Client: My target is the type I restriction modification DNA specificity domain-containing protein from Brachyspira aalborgi, possibly just one domain of it.

Target sequence: MNKIPTKKSGFNPNWQIKTLNEVCDKISAGGDKPDDCSTEKTEENQIPIFSNGIKNKGLCGYTKTPTITKPALTISARGTIGFACMRYESFFSIVRLICVIPNEKLVVLEFLCYALQYIIPQGEGTSVPQLTIPNFKKIEIPNITIEEQEKIGGYLSSIDAEIDNLKKQKELIKEMKRGAMQKLLSGEVRLLE

Starting nanobody, numbered sequentially: QVQLVESGGGLVQAGGSLRLSCAASRRISDFYNVAWFRQAPGKEREFVAKILISIDYTTYGDSVKGRFTISRDNAEYLVYLQMDSLKPEDTAVYYCAATDRPTSLSSPSAFEYWGQGTQVTVSS

Structure prediction before any mutation:
């Protein structure tokens, strides 16, 4: 299996395409966990370490010195393969986590993330092919104007922001319910007295 | 509740320099991005420069790259735009903008907070 299967492209067939290798300044894989690291953030260890997987978006520790210092994407190559995250902070990547730095003249970070989510199968390691750097570099995406990429990325990210707000609201309402149950069923607050 | 106030605008001859300041009502380190936009009469707002605060990563519009520099003061409430080698086409109202949302977008819609703008006029 020498090619990463992608979903049937839903992209406009009249759009020009380019490979990830053509539109990215860097595509690399995370290395070994650094020797000097900690599980918690400390005064000396401020740089997050990211590995593969959905859990906590891959956060697994902290270290001194980052490996990536530009806005980037990470794509899991282990665990939940194909899981993509946008990164807006300096970080250290490990365990062959795929790290992508886009060429800002050619592709917008948010657009690239959503385009990859649209076409790359996401799943457990036994249910999807392994993502290798050579095969990942061959993946094709639309080569549309930066202006249109910004609009697409902006629209989709605003929807994600609203989803996140609704999740936060749900958790607050669940806490309100838990508090109300405690007060009413304990008799601390009496109704119809 | 977030206020942004631009200052330092004015009239300057072509080839000259000007430094704009953006004063924020809270620490700059509390934002994800701070940016400068500009709008000439009859045109849409144009991206000029931004700084991603978490890593001090700067991005510039093509028309100003190499001539303008965005910077900030970590201990204070200020972001600057140093404008060098000014041209008549740089004449515009310059706006400071900021967002709490993590983003690399450069479009005006990505920014939640806006100043009222400061006029920059470059004469030939």
């Amino acid at each position: 299996m020498n090619k990463i299967p992608t979903k049937k492209s839903g992209f406009n067939p009249n759009w020009q395409i380019k490979t990830l290798n053509e539109v990215c300044d860097k595509i690399s894989a995370g290395g070994d966990k650094p020797d000097d690291c900690s599980t918690e953030k400390t005064e000396e260890n401020q740089i997050p370490i990211f590995s593969n997987g959905i859990k906590n978006k891959g956060l697994c520790g902290y270290t001194k010195t980052p490996t990536i210092t530009k806005p980037a994407l990470t794509i899991s190559a282990r665990g939940t393969i194909g899981f993509a995250c946008m990164r807006y902070e300096s970080f250290f990547s490990i365990v062959r986590l795929i790290c992508v730095i886009p060429n800002e003249k050619l592709v917008v970070l948010e657009f690239l993330c959503y385009a990859l989510q649209y076409i790359i199968p996401q799943g457990e390691g036994t249910s999807v092919p392994q993502l290798t750097i050579p095969n990942f570099k061959k993946i094709e995406i639309p080569n549309i104007t930066i202006e249109e990429q910004e609009k697409i990325g902006g629209y989709l990210s605003s929807i994600d922001a609203e989803i996140d707000n609704l999740k936060k609201q749900k958790e607050l309402i669940k806490e309100m319910k838990r508090g109300a149950m405690q007060k009413l069923l304990s008799g601390e607050v009496r109704l119809l007295e | 509740q977030v206020q942004l106030v631009e200052s330092g605008g004015g009239l300057v001859q072509a080839g000259g320099s000007l430094r704009l300041s953006c004063a924020a009502s809270r620490r700059i380190s509390d934002f994800y991005n701070v940016a400068w936009f500009r709008q000439a009469p009859g045109k849409e707002r144009e991206f000029v420069a931004k700084i991603l605060i978490s890593i001090d990563y700067t991005t510039y519009g093509d028309s100003v790259k190499g001539r303008f520099t965005i910077s900030r003061d970590n201990a204070e409430y200020l972001v600057y735009l140093q404008m060098d080698s000014l041209k008549p086409e740089d004449t515009a109202v310059y706006y400071c903008a900021a967002t709490d949302r993590p983003t690399s977008l450069s479009s005006p819609s990505a920014f939640e907070y806006w100043g009222q703008g400061t006029q920059v006029t470059v004469s030939s």

Consultant: The structures and binding changes I describe are all computed, not measured.

Client: Should I prioritize a nanobody with Ser54 to Asn, Ile55 to Tyr, Tyr57 to Phe and Thr59 to Lys?

Consultant: No, predicted binding falls sharply. In CDR2, position 54 loses its hydrogen bond to the target's Tyr88 backbone, and Phe57 lacks the hydroxyl that bonded to target Glu104. Tyr55 adds backbone bonds and Lys59 a salt bridge, apparently without compensating.

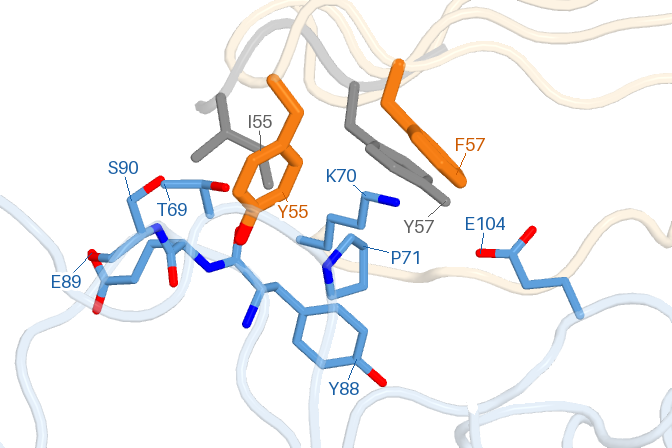
Ile55 to Tyr and Tyr57 to Phe, old side chains gray and new ones orange, with target Pro71, Tyr88 and Glu104 in blue. Throughout, dashed lines are the polar contacts of just the one model drawn; the text follows the consensus of the predictions, so the two can differ.

Client: Is the variant with Ser54 to Asp, Tyr57 to Phe, Ser104 to Asp and Leu105 to Phe a poorer binder?

Consultant: Yes, far poorer by prediction, with no reliable placement on the target. Ser104 in CDR3 hydrogen-bonds to target Glu110, so an aspartate there may be repelled.

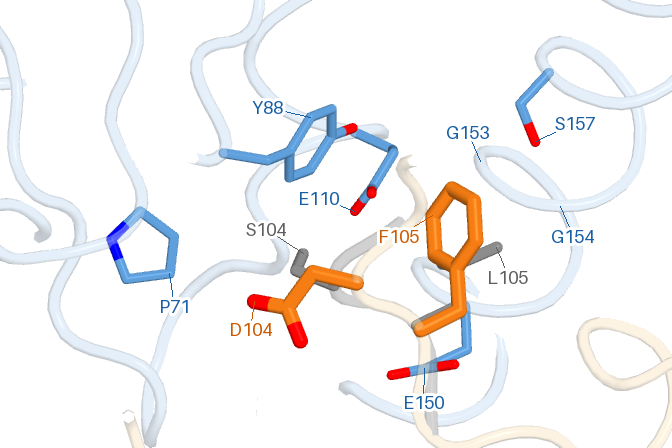
Leu105 to Phe and Ser104 to Asp, overlaid on the earlier pose, with target Glu110 and Glu150.

Client: How do Tyr57 to Arg, Leu105 to Asn and Ser106 to Tyr affect the thermodynamic favourability of binding?

Consultant: It is predicted to drop steeply, and the pose is uncertain. Leu105 lies against target Glu110, Glu150 and Gly153, a helical surface that small, polar asparagine probably covers poorly.

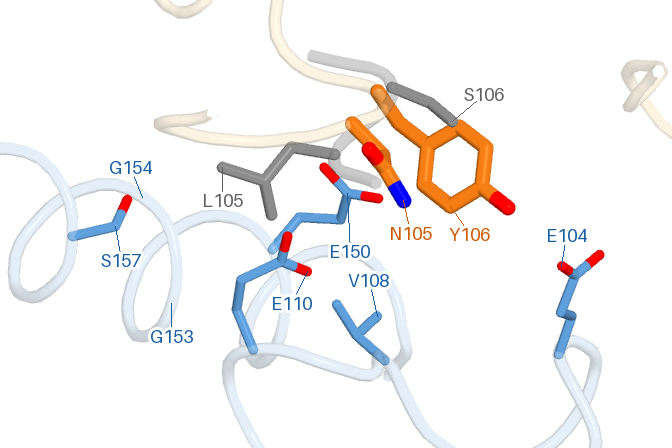
Leu105 to Asn and Ser106 to Tyr, overlaid on the earlier pose, with target Glu110, Glu150 and Gly153.

Client: I'm tempted to drop Thr59 to Tyr, Thr103 to Asp and Leu105 to Tyr. Would I miss a better binder?

Consultant: No, expected binding is much weaker, with no convincing pose. Thr103 hydrogen-bonds to target Glu110, and aspartate could set two negative charges together.

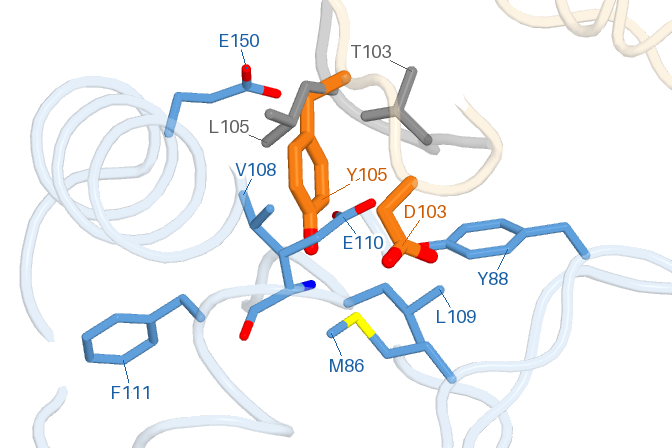
Leu105 to Tyr and Thr103 to Asp, overlaid on the earlier pose, with target Tyr88 and Glu110.

Client: Do Ile53 to Thr, Pro102 to Arg, Thr103 to Ser and Leu105 to Phe deserve priority?

Consultant: Yes, predicted binding rises, and this becomes the working design. Phe105 keeps leucine's contacts and adds target Val108 and Gly154; glycines leave room for a flat ring to lie against the helix. Arg102 still rests on target Tyr88, though near the like-charged target Lys57. Ser103 gives up the Glu110 bond, and Thr53 makes no lasting contact. No mutation can take sole credit.

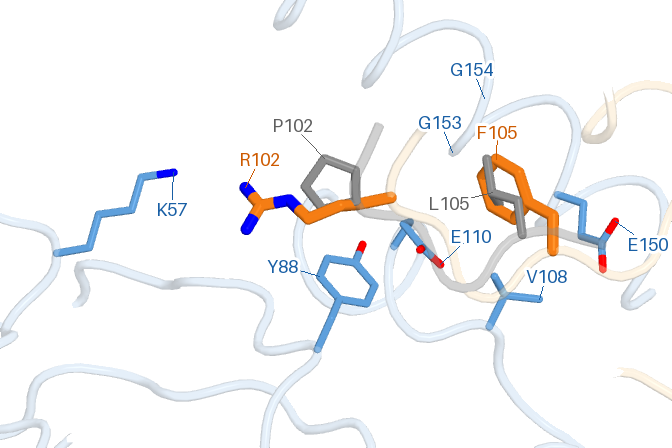
Leu105 to Phe and Pro102 to Arg, with target Lys57, Tyr88, Val108 and Gly154.

Client: Do Leu52 to Ile, Ser104 to Thr and Ser106 to Thr give a poorer binder than the working design?

Consultant: No, a better one in the predictions, so all three carry forward. Thr104 keeps serine's bonds to target Glu110 and adds packing against it, Pro71 and Leu109, plausibly through its extra methyl. Thr106 adds a side-chain bond to target Glu150, while Ile52 only grazes the target.

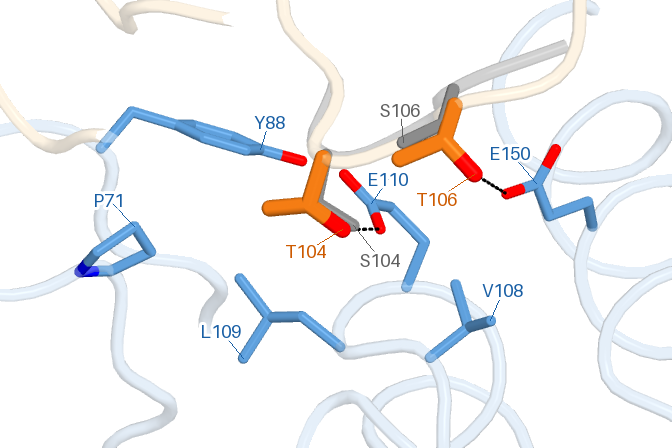
Ser104 to Thr and Ser106 to Thr, with target Pro71, Leu109, Glu110 and Glu150.

Client: What happens to binding favourability with Asp30 to Ser, Ser103 to Thr and Phe105 to Arg?

Consultant: The computed favourability falls a long way. Arg105 forms a salt bridge with target Glu150 but loses the ring's contacts with Val108, Glu110 and Gly153. Thr103 regains its bond to target Glu110, and position 30 stays uninvolved. Coverage seems to matter more here than charge pairing.

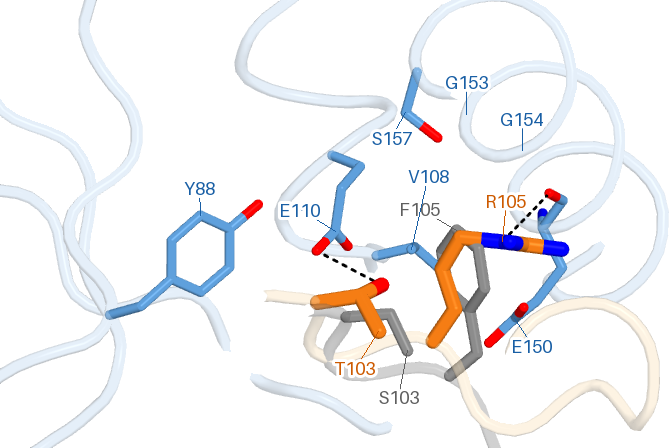
Phe105 to Arg and Ser103 to Thr, with target Val108, Glu110 and Glu150.

Client: Would dropping Thr59 to Gly, Phe105 to Tyr, Thr106 to Met and Ser107 to Ala lose me a better binder?

Consultant: No, predicted binding declines. Positions 106 and 107 keep their backbone bonds to target Glu150 but lose their hydroxyl bonds, and Gly59 loses the bond to target Glu104. Tyr105 bonds to the target's Gly154 backbone but leaves Gly153.

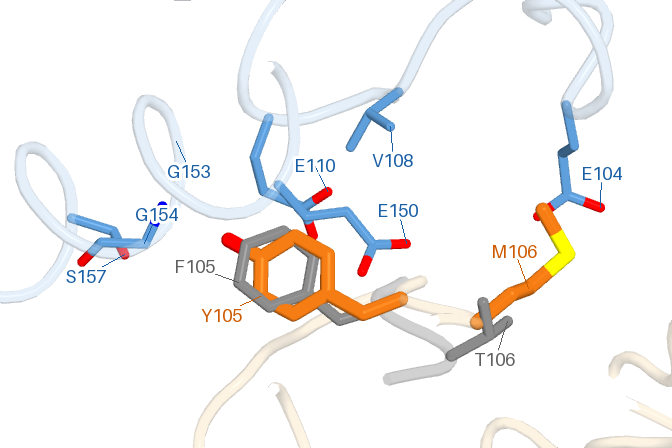
Phe105 to Tyr and Thr106 to Met, with target Glu150, Gly153 and Gly154.

Client: Should I prioritize Ile55 to Val, Thr104 to Ser and Ser107 to Asp?

Consultant: No, modelled binding drops heavily, and no dependable pose emerges. Positions 55 and 104 each lose a methyl at a packed site, and Asp107 would replace a hydrogen-bond donor to target Glu150 with a like charge.

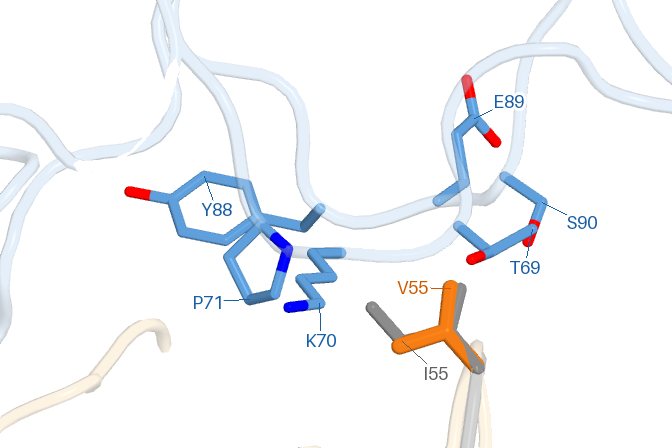
Ile55 to Val, overlaid on the earlier pose, with target Lys70, Pro71, Glu89 and Ser90.

Client: Is the variant with Ser54 to Lys, Ile55 to Val, Tyr57 to Trp and Phe105 to Asp poorer?

Consultant: Yes, it is predicted to be much poorer, without a trustworthy pose. Asp105 would put acid between target Glu110 and Glu150, while the other mutations may disturb CDR2's fit.

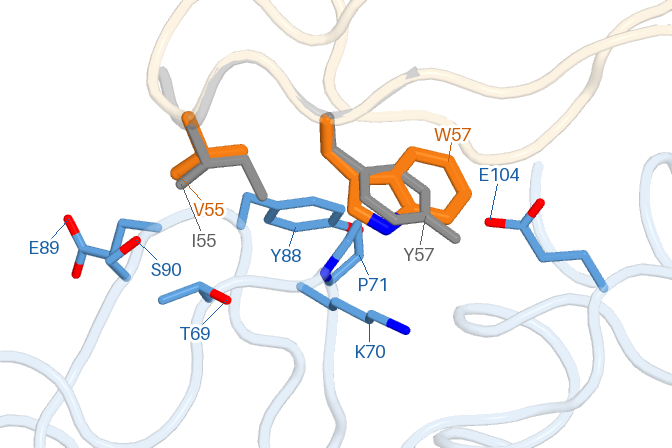
Ile55 to Val and Tyr57 to Trp, overlaid on the earlier pose, with target Lys70, Pro71 and Glu104.

Client: How does favourability respond to Tyr57 to Phe, Phe105 to Ser and Ser107 to Thr?

Consultant: It goes far down in the predictions, and placement is uncertain. Serine is probably too small to cover the target's Gly153 and Gly154, and Phe57 again cannot bond to target Glu104.

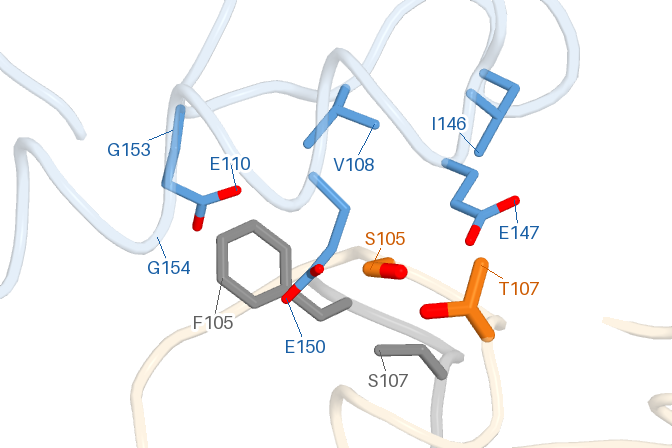
Phe105 to Ser and Ser107 to Thr, with target Glu150, Gly153 and Gly154.

Client: If I skip Ser54 to Asn, Ile55 to Val, Thr59 to Ile and Ser107 to Leu, am I missing a better binder?

Consultant: No, expected binding is far weaker. Asn54 keeps the bond to target Tyr88 this time, but Val55 loses target Lys70 and Ser90 while picking up Thr69. Ile59 and Leu107 trade hydroxyl bonds to target Glu104 and Glu150 for packing, which probably suits carboxylates less.

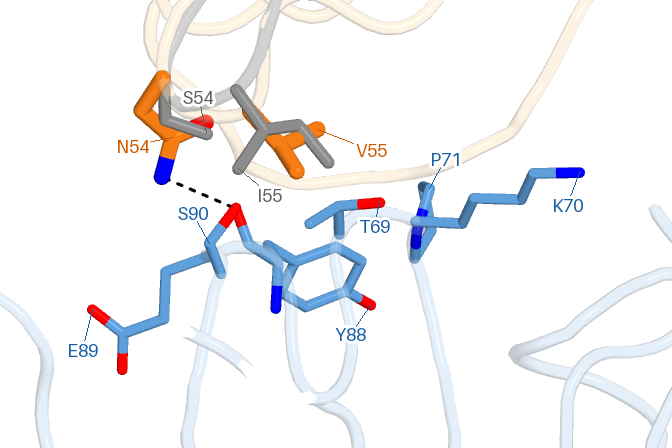
Ile55 to Val and Ser54 to Asn, with target Lys70, Tyr88 and Ser90.

Client: Should Tyr57 to Phe, Thr104 to Arg and Thr106 to Asn be a priority?

Consultant: No, predicted binding falls greatly, with no credible pose. Arginine might pair with target Glu110, but is probably too long for Thr104's place beside target Pro71 and Leu109.

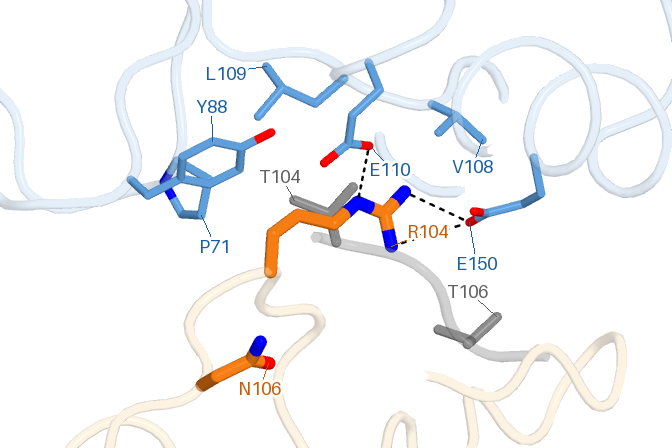
Thr104 to Arg and Thr106 to Asn, with target Pro71, Leu109, Glu110 and Glu150.

Client: Do Tyr57 to Leu, Ser103 to Phe and Thr104 to Ile make a poorer binder?

Consultant: Yes, far poorer as modelled, and the pose is unresolved. Ile104 is branched like threonine but cannot offer target Glu110 a hydroxyl, and Leu57 likewise has none for target Glu104.

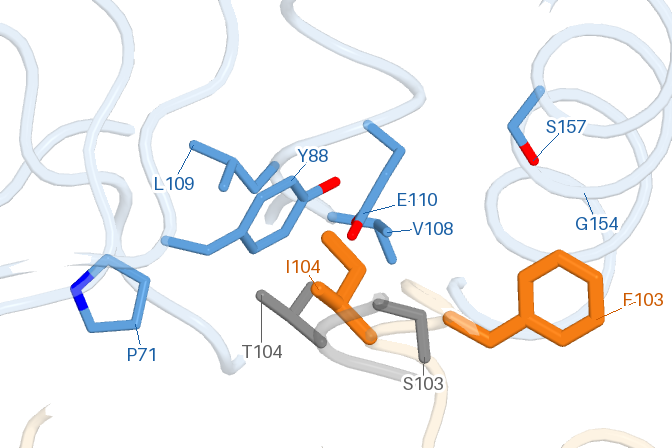
Thr104 to Ile and Ser103 to Phe, overlaid on the earlier pose, with target Tyr88, Leu109 and Glu110.

Client: How is favourability affected by Ile55 to Gly, Tyr57 to Phe, Thr104 to Ser and Phe105 to Trp?

Consultant: It is predicted to fall markedly, with no settled pose. Glycine removes the side chain lying on target Lys70, Pro71, Glu89 and Ser90. With so much changed, tryptophan's own effect is unknown.

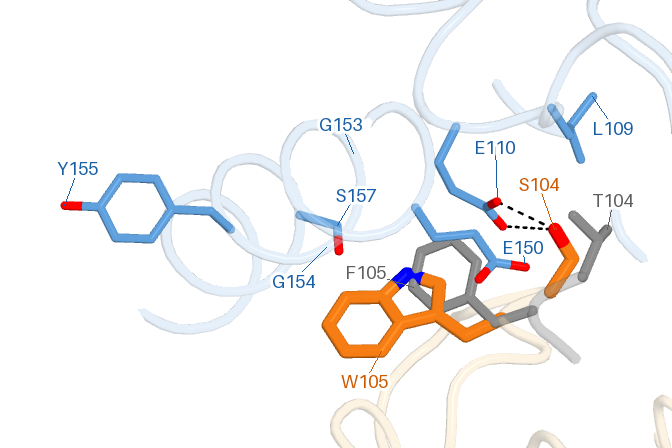
Phe105 to Trp and Thr104 to Ser, with target Glu110, Glu150 and Gly154.

Client: I'm tempted to drop Ser29 to Asp, Tyr32 to Ala and Ser109 to Pro. Would I miss a better binder?

Consultant: Yes, keep them: predicted binding improves, making this the working design. None of these CDR1 and CDR3 positions contacts the target steadily, before or after, and Thr59 even loses its bond to target Glu104. The contacts don't explain the gain; proline might stiffen CDR3.

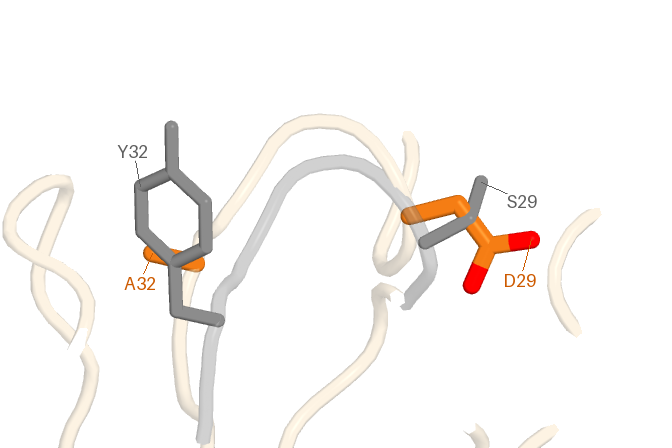
Ser29 to Asp and Tyr32 to Ala, with no target residue near enough to draw.

Client: Should I prioritize Ile55 to Leu, Thr59 to Ser, Arg101 to Ser and Thr106 to Tyr?

Consultant: There is no particular reason to; predicted binding is about the same, so the working design stands. Leu55 touches the same target residues as isoleucine. Tyr106 keeps the backbone bond to target Glu150 and, like Ser59, bonds to target Glu104. Position 101 stays out of contact.

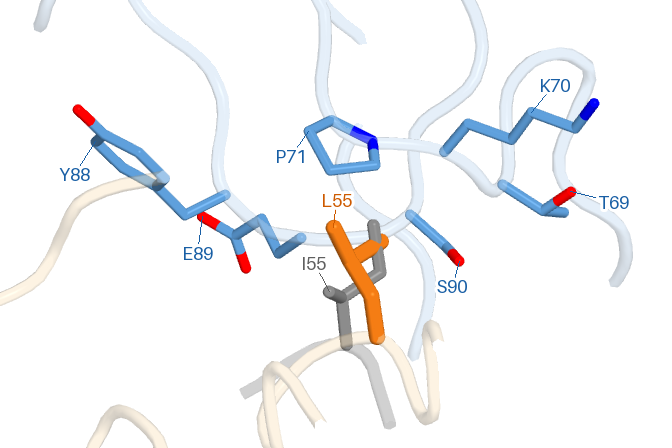
Ile55 to Leu, with target Thr69, Lys70, Pro71 and Tyr88 to Ser90.

Client: Which design is best overall?

Consultant: The one from the step that introduces Asp29, Ala32 and Pro109. It also carries Ile52, Thr53, Arg102, Ser103, Thr104, Phe105 and Thr106. Its modelled interface is confident, and its predicted binding far exceeds the starting nanobody's.

Final sequence: QVQLVESGGGLVQAGGSLRLSCAASRRIDDFANVAWFRQAPGKEREFVAKIITSIDYTTYGDSVKGRFTISRDNAEYLVYLQMDSLKPEDTAVYYCAATDRRSTFTSPPAFEYWGQGTQVTVSS

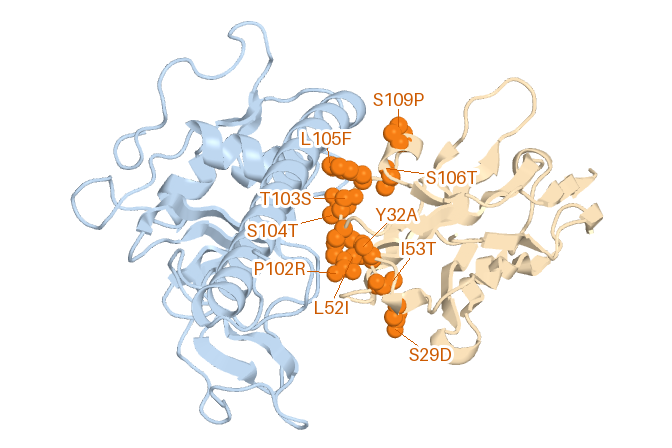
The final complex, target pale blue and binder pale orange, with side chains changed from the start as orange spheres.

Client: What does this target want from a binder?

Consultant: The predictions favor hydroxyls facing its glutamates: Tyr57 for target Glu104, Thr104 for Glu110 and Ser107 for Glu150, which also bonds to the binder's backbone at 106 and 107. They favor phenylalanine at 105 over the target's helical glycines, isoleucine or leucine at 55 near target Pro71, and Ser54 bonding to the target's Tyr88 backbone. Binder Arg102 also rests on that tyrosine, and framework Asp62 pairs with target Lys105. Side chains at 59 and 106 look more flexible in identity.

They disfavor acids at binder positions 103, 104, 105 and 107, small or charged residues at 105, shrinking 55, and replacing Tyr57. Since mutations always come in groups, each of these preferences is an inference.